How a two-helix minibinder meets a skate lithostathine-like protein

The target is a lithostathine-1-alpha-like protein from skates (Rajidae), a relative of the C-type lectins; the sequence used here may be one domain of it. Every structure and every binding outcome described below is a computer prediction, not a laboratory measurement.

Target sequence: MPAASYTKDNVFIRAEKTWIEAQNFCRVEHSDLVSIQSLEENALVAQVLQSDMPAWIGLFNRHQSEYSWMWANGDEFIYSNWDNFYPMDYATMSVCVIMLNGRWKDVPCDFKFSFVCYRG

The binder is a minibinder of 67 residues that meets the target with two helices.

Starting binder sequence: NPPPSSKAYIALLKKDMPLLAELIKEEYKLLGKGDDEDYEEREKKIRRMLKYYKKLADELKEEERKQ

The two are predicted to dock like this:
């Protein structure tokens, strides 16, 4: 339906950037790195990634003494789709999250990956 | 011989860490291509590389603090 495609779209950006650079890119376009609140939303993001490429999503953890998962856009952290053996406990290091084959993996935020913005 | 200067070592880490990050990224790309029987072995390799990356990042942070 044309109406669904015009309201809110996930956009895959192939340019490889650090998580912060990717967030800035999305925000210049008046959006943010994608937030995922349900299995259905997760599937929609996975669809735009085609070719099984790892890509940043908007989830990160900046606390060194206590893990606190946060979405870049401020959404509440209520849904997760971690891959087996993830998150990898980096309690002393800030980490950001990629999606790969529909599942989530935490990695150092200064790695460079493609990424998914949402477009309002 | 005196140890290399902190400045020289910082430069070495800043050169090498992005290369390691690229190697880890390539491992994730291979994992995504769906070789199911290699998945666990590749995940172990990636986790080992990430631990080493973290060690280098901690070292870089300490050397920069000395500046």

The site on the target mixes strand residues (Ile98, Leu100, Lys105 and Val107) with loops that supply aromatic residues such as Phe85, Tyr86, Phe111 and Phe113, along with Met88 and the acidic Glu16, Asp52 and Asp83. It is therefore greasy in places and charged in others. In the starting model, binder helix 1 places Ala21 and Ile24 against target Phe111, while Tyr28 reaches the strands and Lys25 and Lys29 pair with Glu16. Helix 2 brings Glu43 to target Tyr86 and Lys105, and Leu50 and Tyr53 to Phe111. This starting design is the first current lead, and each mutant below changes one residue of whichever design leads at that point.

The first mutant carries I24Q, in helix 1. Binding with I24Q worsens greatly in the prediction, so the starting design stays the current lead. In the lead, binder Ile24 lies against target Phe111; with Gln24 the model finds no reliable placement for the binder, so there are no new contacts to read. A likely reason is that a polar side chain suits this aromatic neighbor less well than a greasy one.

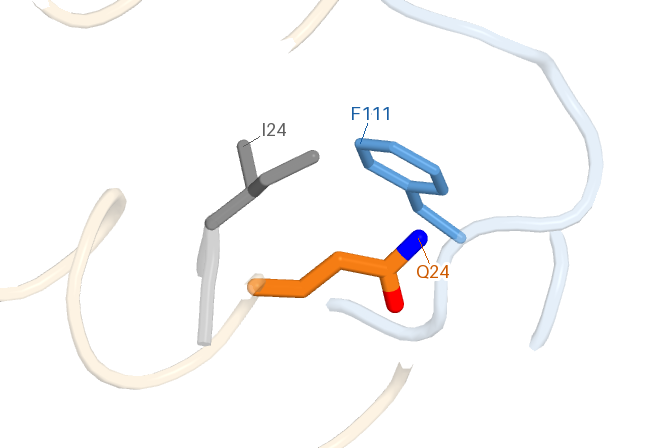
Close-up of I24Q near target Phe111, with the old side chain gray, the new one orange and the target blue; the mutant is laid onto the earlier design's pose. Each close-up shows one of several predicted models, with close polar atoms joined by dashes; a bond that most other predictions lack is treated as absent in the text.

The next mutant carries E43M, in helix 2. The binder bearing E43M is predicted to engage the target far less tightly than the current lead does, and the lead is kept. Glu43 has a mixed setting: it forms a salt bridge with target Lys105 and a hydrogen bond with target Tyr86, yet sits near the like-charged Asp83. The mutant has no dependable modelled pose. Methionine has no charge to pair with Lys105, which probably matters more than relief from Asp83.

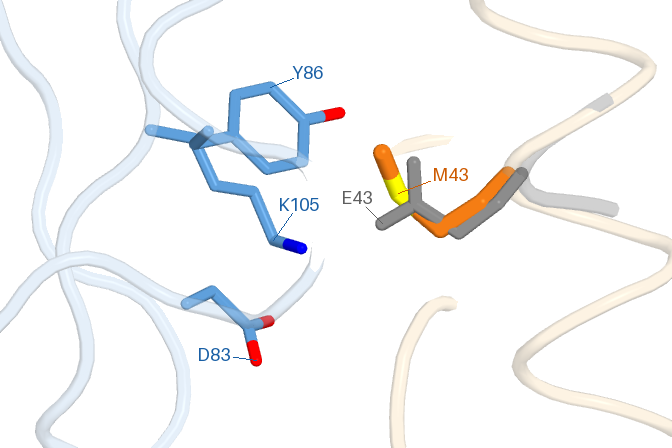
Close-up of E43M with target Asp83, Tyr86 and Lys105, the mutant laid onto the earlier design's pose.

Now comes A57M, further along helix 2. With A57M, the overall complex seems just as tightly bound in the model, and the current lead does not change. Ala57 only grazes target Met93, whereas Met57 rests firmly against it. The added contact brings no predicted gain, perhaps because this spot contributes little to binding.

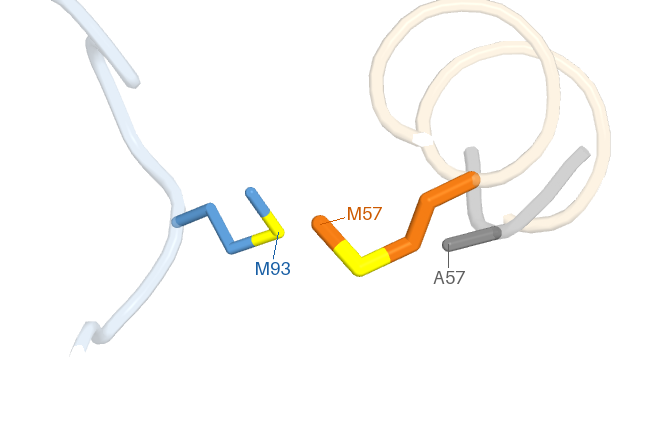
Close-up of A57M with target Met93.

The following mutant carries K61H, near the end of helix 2. Introduced into this binder, K61H is a predicted setback for binding, and the current lead stays in place. Neither Lys61 nor His61 keeps a steady contact with the target, so the contacts leave this result unexplained.

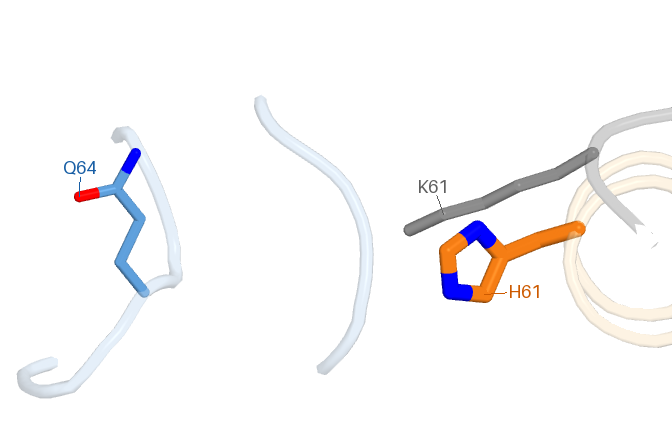
Close-up of K61H with target Gln64.

K54N also falls in helix 2. Binding with K54N worsens greatly in the prediction, and the mutant is set aside. Lys54 lies along target Tyr90; the shorter Asn54 makes only glancing contact with Tyr90, Ala91, Met93 and Pro108. Elsewhere, binder Asp58 gains a hydrogen bond to target Thr92 and Lys25 gains one to the backbone of Lys112, but Tyr28 loses its hydrogen bond to Tyr86, and Lys25 and Lys29 lose their packing on Glu16 and Pro54. The shorter side chain may simply cover Tyr90 too poorly.

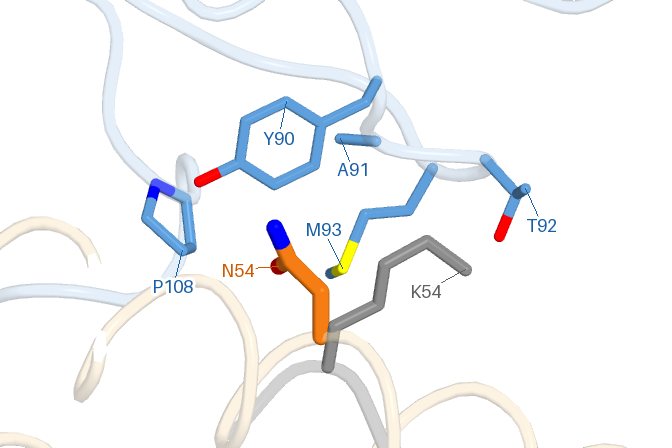
Close-up of K54N with target Tyr90, Ala91, Thr92, Met93 and Pro108.

In the next mutant, I46M alters a helix 2 residue at the edge of the contact area. The binder bearing I46M is predicted to engage the target far less tightly than the current lead does, and it is not carried forward. Ile46 has only a slight contact with target Tyr86, and the mutant yields no trustworthy pose. Both side chains are greasy, so neither polarity nor the lead's contacts account for so large a drop.

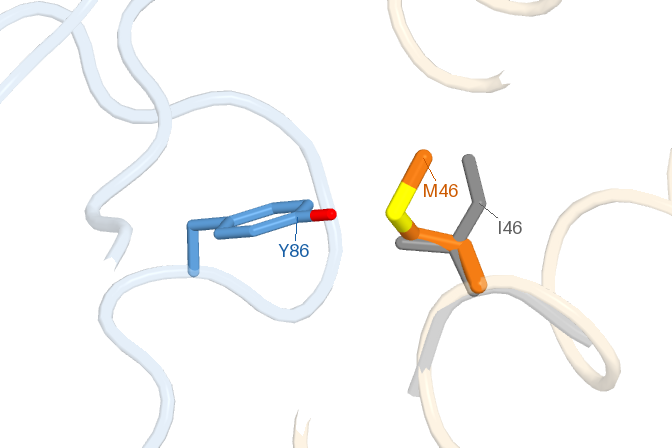
Close-up of I46M with target Tyr86, the mutant laid onto the earlier design's pose.

A21E returns to helix 1. With A21E, the overall complex seems much more loosely bound in the model, and the current lead remains. Ala21 sits against target Phe111. Glu21 keeps that contact and adds a hydrogen bond to the backbone of target Lys112, as does Lys25. Meanwhile, Lys29 loses its salt bridge with Glu16 and its contact with Pro54, and Lys25 loses its packing on Glu16. A larger, charged side chain seems a poor fit beside Phe111, even with new hydrogen bonds.

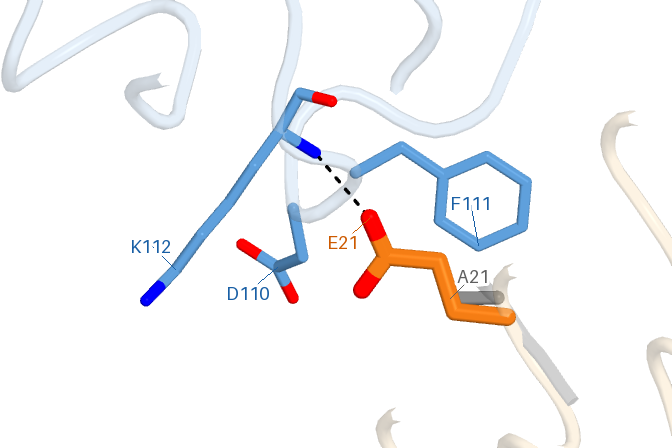
Close-up of A21E with target Asp110, Phe111 and Lys112.

The next mutant carries S6T, near the start of helix 1. Introduced into this binder, S6T is a large predicted improvement for binding, and this mutant becomes the current lead. Residue 6 has no steady target contact before or after the substitution. The one listed gain is elsewhere, where binder Lys33 now lies against target Asp52. That contact may help, but it does not show how residue 6 produces the effect.

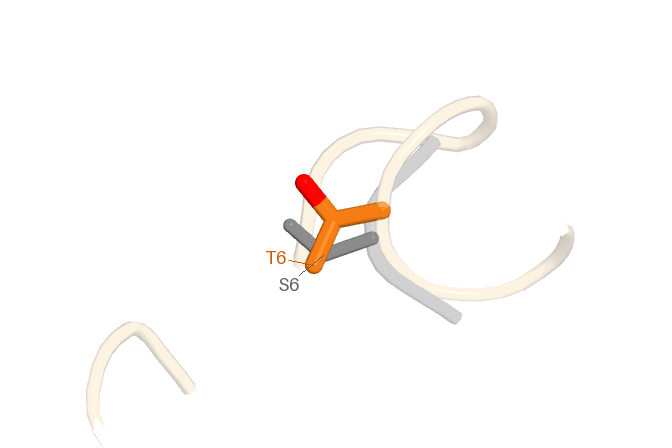
Close-up of S6T, with the old binder laid onto the new pose; no target residue is close enough to be drawn.

With Thr6 in place, Y53F is tried in helix 2. Binding with Y53F worsens greatly in the prediction, and the Thr6 design stays in the lead. Tyr53 and Phe53 both rest against target Pro108 and Phe111. The substitution removes only a hydroxyl group, and since the listed contacts are the same, they do not explain the loss.

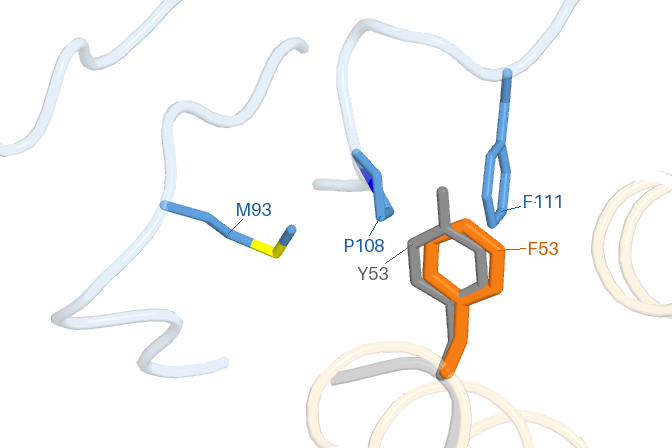
Close-up of Y53F with target Met93, Pro108 and Phe111.

K51F changes a nearby residue of helix 2. The binder bearing K51F is predicted to engage the target less tightly than the current lead does, and the lead is unchanged. Lys51 lies against target Met88, but Phe51 has no steady contact there. Binder Lys33 gains a salt bridge with target Asp52, while Tyr28 loses its contact with Phe113. Greasy character alone evidently does not secure a place beside Met88; the bulky ring may fit poorly.

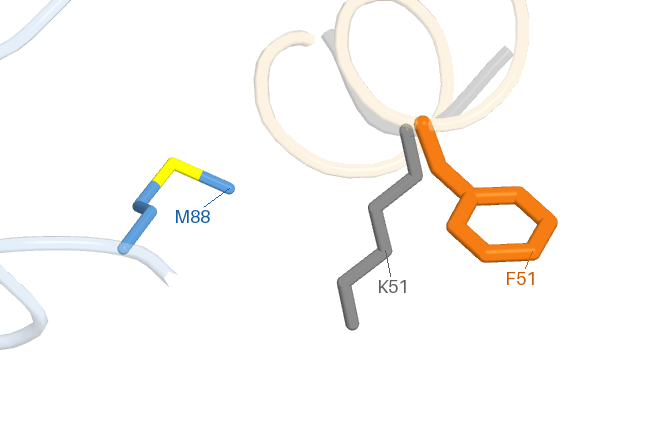
Close-up of K51F with target Met88.

R47N is also in helix 2. With R47N, the overall complex seems much more loosely bound in the model, and the mutant is dropped. In the current lead, Arg47 spreads over target Phe85 and Met88. No reliable pose emerges with Asn47, whose smaller side chain probably has too little reach to cover them.

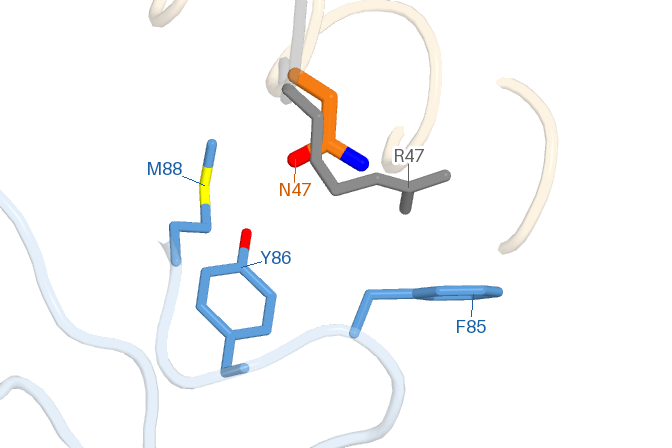
Close-up of R47N with target Phe85, Tyr86 and Met88, the mutant laid onto the earlier design's pose.

A21G revisits the alanine of helix 1, this time by removing its side chain. Introduced into this binder, A21G is a large predicted setback for binding, and the current lead holds its place. Ala21 sits against target Phe111, which Gly21 hardly reaches. Binder Asp58 gains a hydrogen bond to target Thr92, but Lys33 loses its contact with Asp52. Losing the small methyl group likely weakens the contact with Phe111.

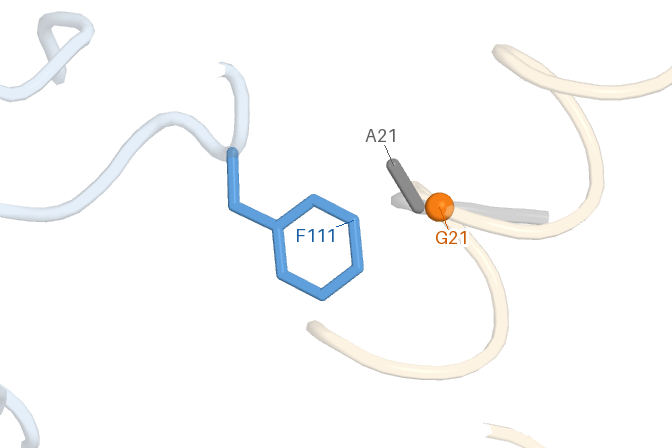
Close-up of A21G with target Phe111.

Next is G32M, toward the end of helix 1. Binding with G32M worsens greatly in the prediction, and the current lead is retained. Gly32 lightly touches target Asp52, Leu100 and Asn101; the mutant has no dependable pose. Methionine is much larger than glycine, so crowding is a plausible cause.

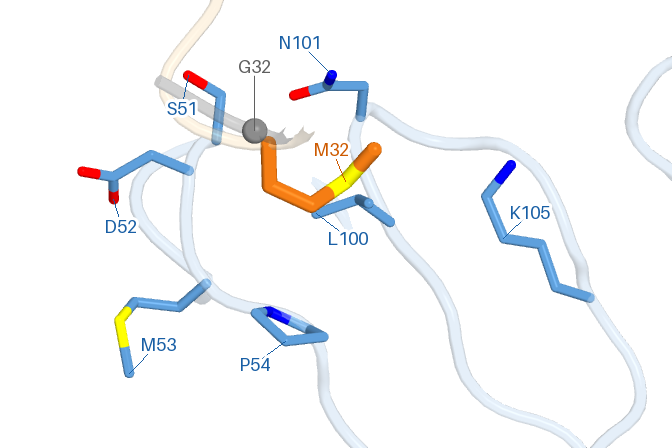
Close-up of G32M with target Ser51, Asp52, Met53, Pro54, Leu100, Asn101 and Lys105, the mutant laid onto the earlier design's pose.

R47H offers a second test of residue 47. The binder bearing R47H is predicted to engage the target about as tightly as the current lead does, so the lead is not replaced. Where Arg47 covers target Phe85 and Met88, His47 covers both, reaches Tyr86 as well and forms a hydrogen bond with it. Binder Tyr39 also gains a hydrogen bond to Lys105, while Lys51 loses its contact with Met88. Unlike asparagine, histidine seems large enough to keep this patch covered.

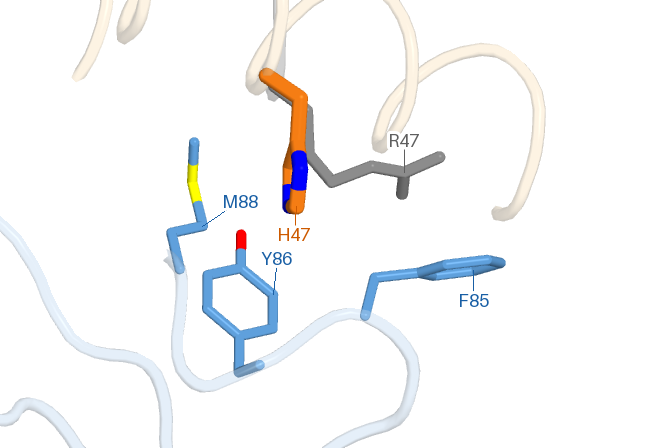
Close-up of R47H with target Phe85, Tyr86 and Met88.

L50F enlarges a greasy residue in helix 2. With L50F, the overall complex seems much more loosely bound in the model, and the current lead stands. Leu50 sits against target Met88 and Phe111, whereas the Phe50 mutant has no reliable pose. Both residues are greasy, so the larger ring may be too bulky here.

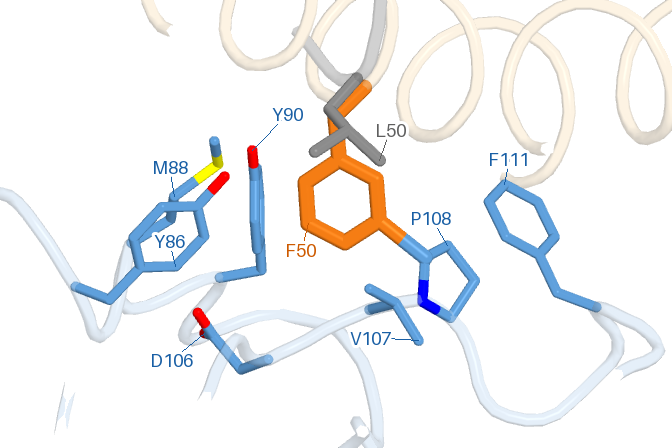
Close-up of L50F with target Tyr86, Met88, Tyr90, Asp106, Val107, Pro108 and Phe111.

K25V replaces a charged residue of helix 1 with a greasy one. Introduced into this binder, K25V is a predicted improvement for binding, and the design with both Thr6 and Val25 becomes the current lead. Lys25 forms a salt bridge with target Glu16 and also touches Phe113. Val25 gives up the salt bridge and rests against Phe111 and Phe113. A nonpolar side chain probably suits these two aromatic residues better, enough to offset the lost charge pair.

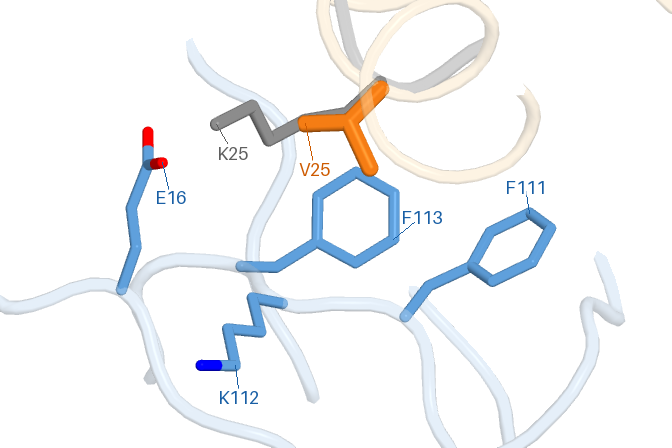
Close-up of K25V with target Glu16, Phe111, Lys112 and Phe113.

On this new lead, K33R is tried in helix 1. Binding with K33R holds at about the same level in the prediction, so Lys33 is kept. Both Lys33 and Arg33 lie against target Asp52. Since both are positively charged, either can plausibly suit this acidic neighbor.

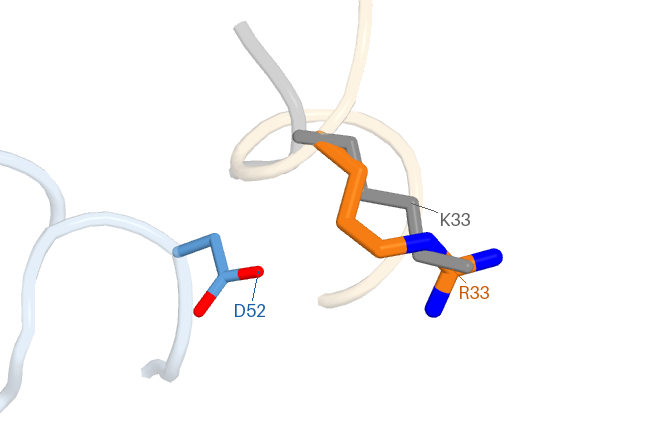
Close-up of K33R with target Asp52.

The overall best is therefore the design carrying S6T and K25V, predicted to bind far better than the starting binder, with a confidently modelled interface.

Final binder sequence: NPPPSTKAYIALLKKDMPLLAELIVEEYKLLGKGDDEDYEEREKKIRRMLKYYKKLADELKEEERKQ

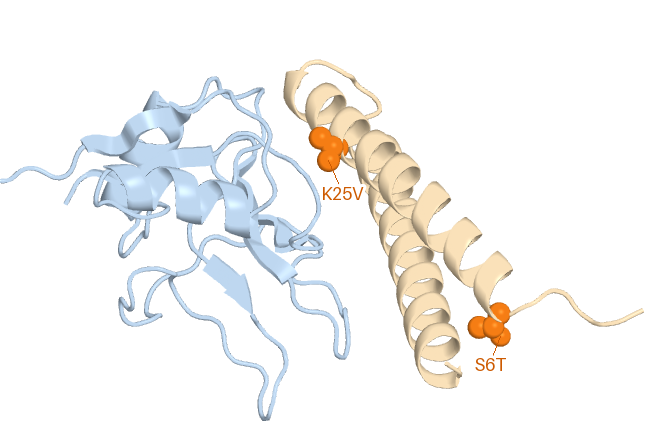
The whole final complex, with the target pale blue, the binder pale orange and the side chains that differ from the start shown as orange spheres.

What does this target want from a binder? The predictions favor a greasy face on helix 1 against target Phe111 and Phe113: a small alanine at 21, isoleucine rather than glutamine at 24, and valine rather than lysine at 25. Glycine and glutamate both do badly at 21, so that position appears sensitive to size and perhaps to charge. Tyr28, untested here, spans Pro54, Tyr86, Ile98, Lys105, Val107 and Phe113 in the final model and is a sensible residue to keep.

On helix 2, the predictions favor glutamate at 43, facing target Lys105 and Tyr86, and a side chain with reach at 47, where arginine and histidine do equally well but asparagine does not. They also favor leucine at 50, tyrosine at 53 and lysine at 51 and 54. A positive charge at 33 suits target Asp52, as lysine or arginine.

The predictions warn against added bulk at 32 and 50, and against assuming that a new contact means better binding: A57M gains one without benefit, and A21E gains hydrogen bonds yet fares far worse. Threonine at 6, isoleucine at 46 and lysine at 61 are also favored over the alternatives tried, but the contacts do not say why, so those preferences are best kept as observations rather than rules.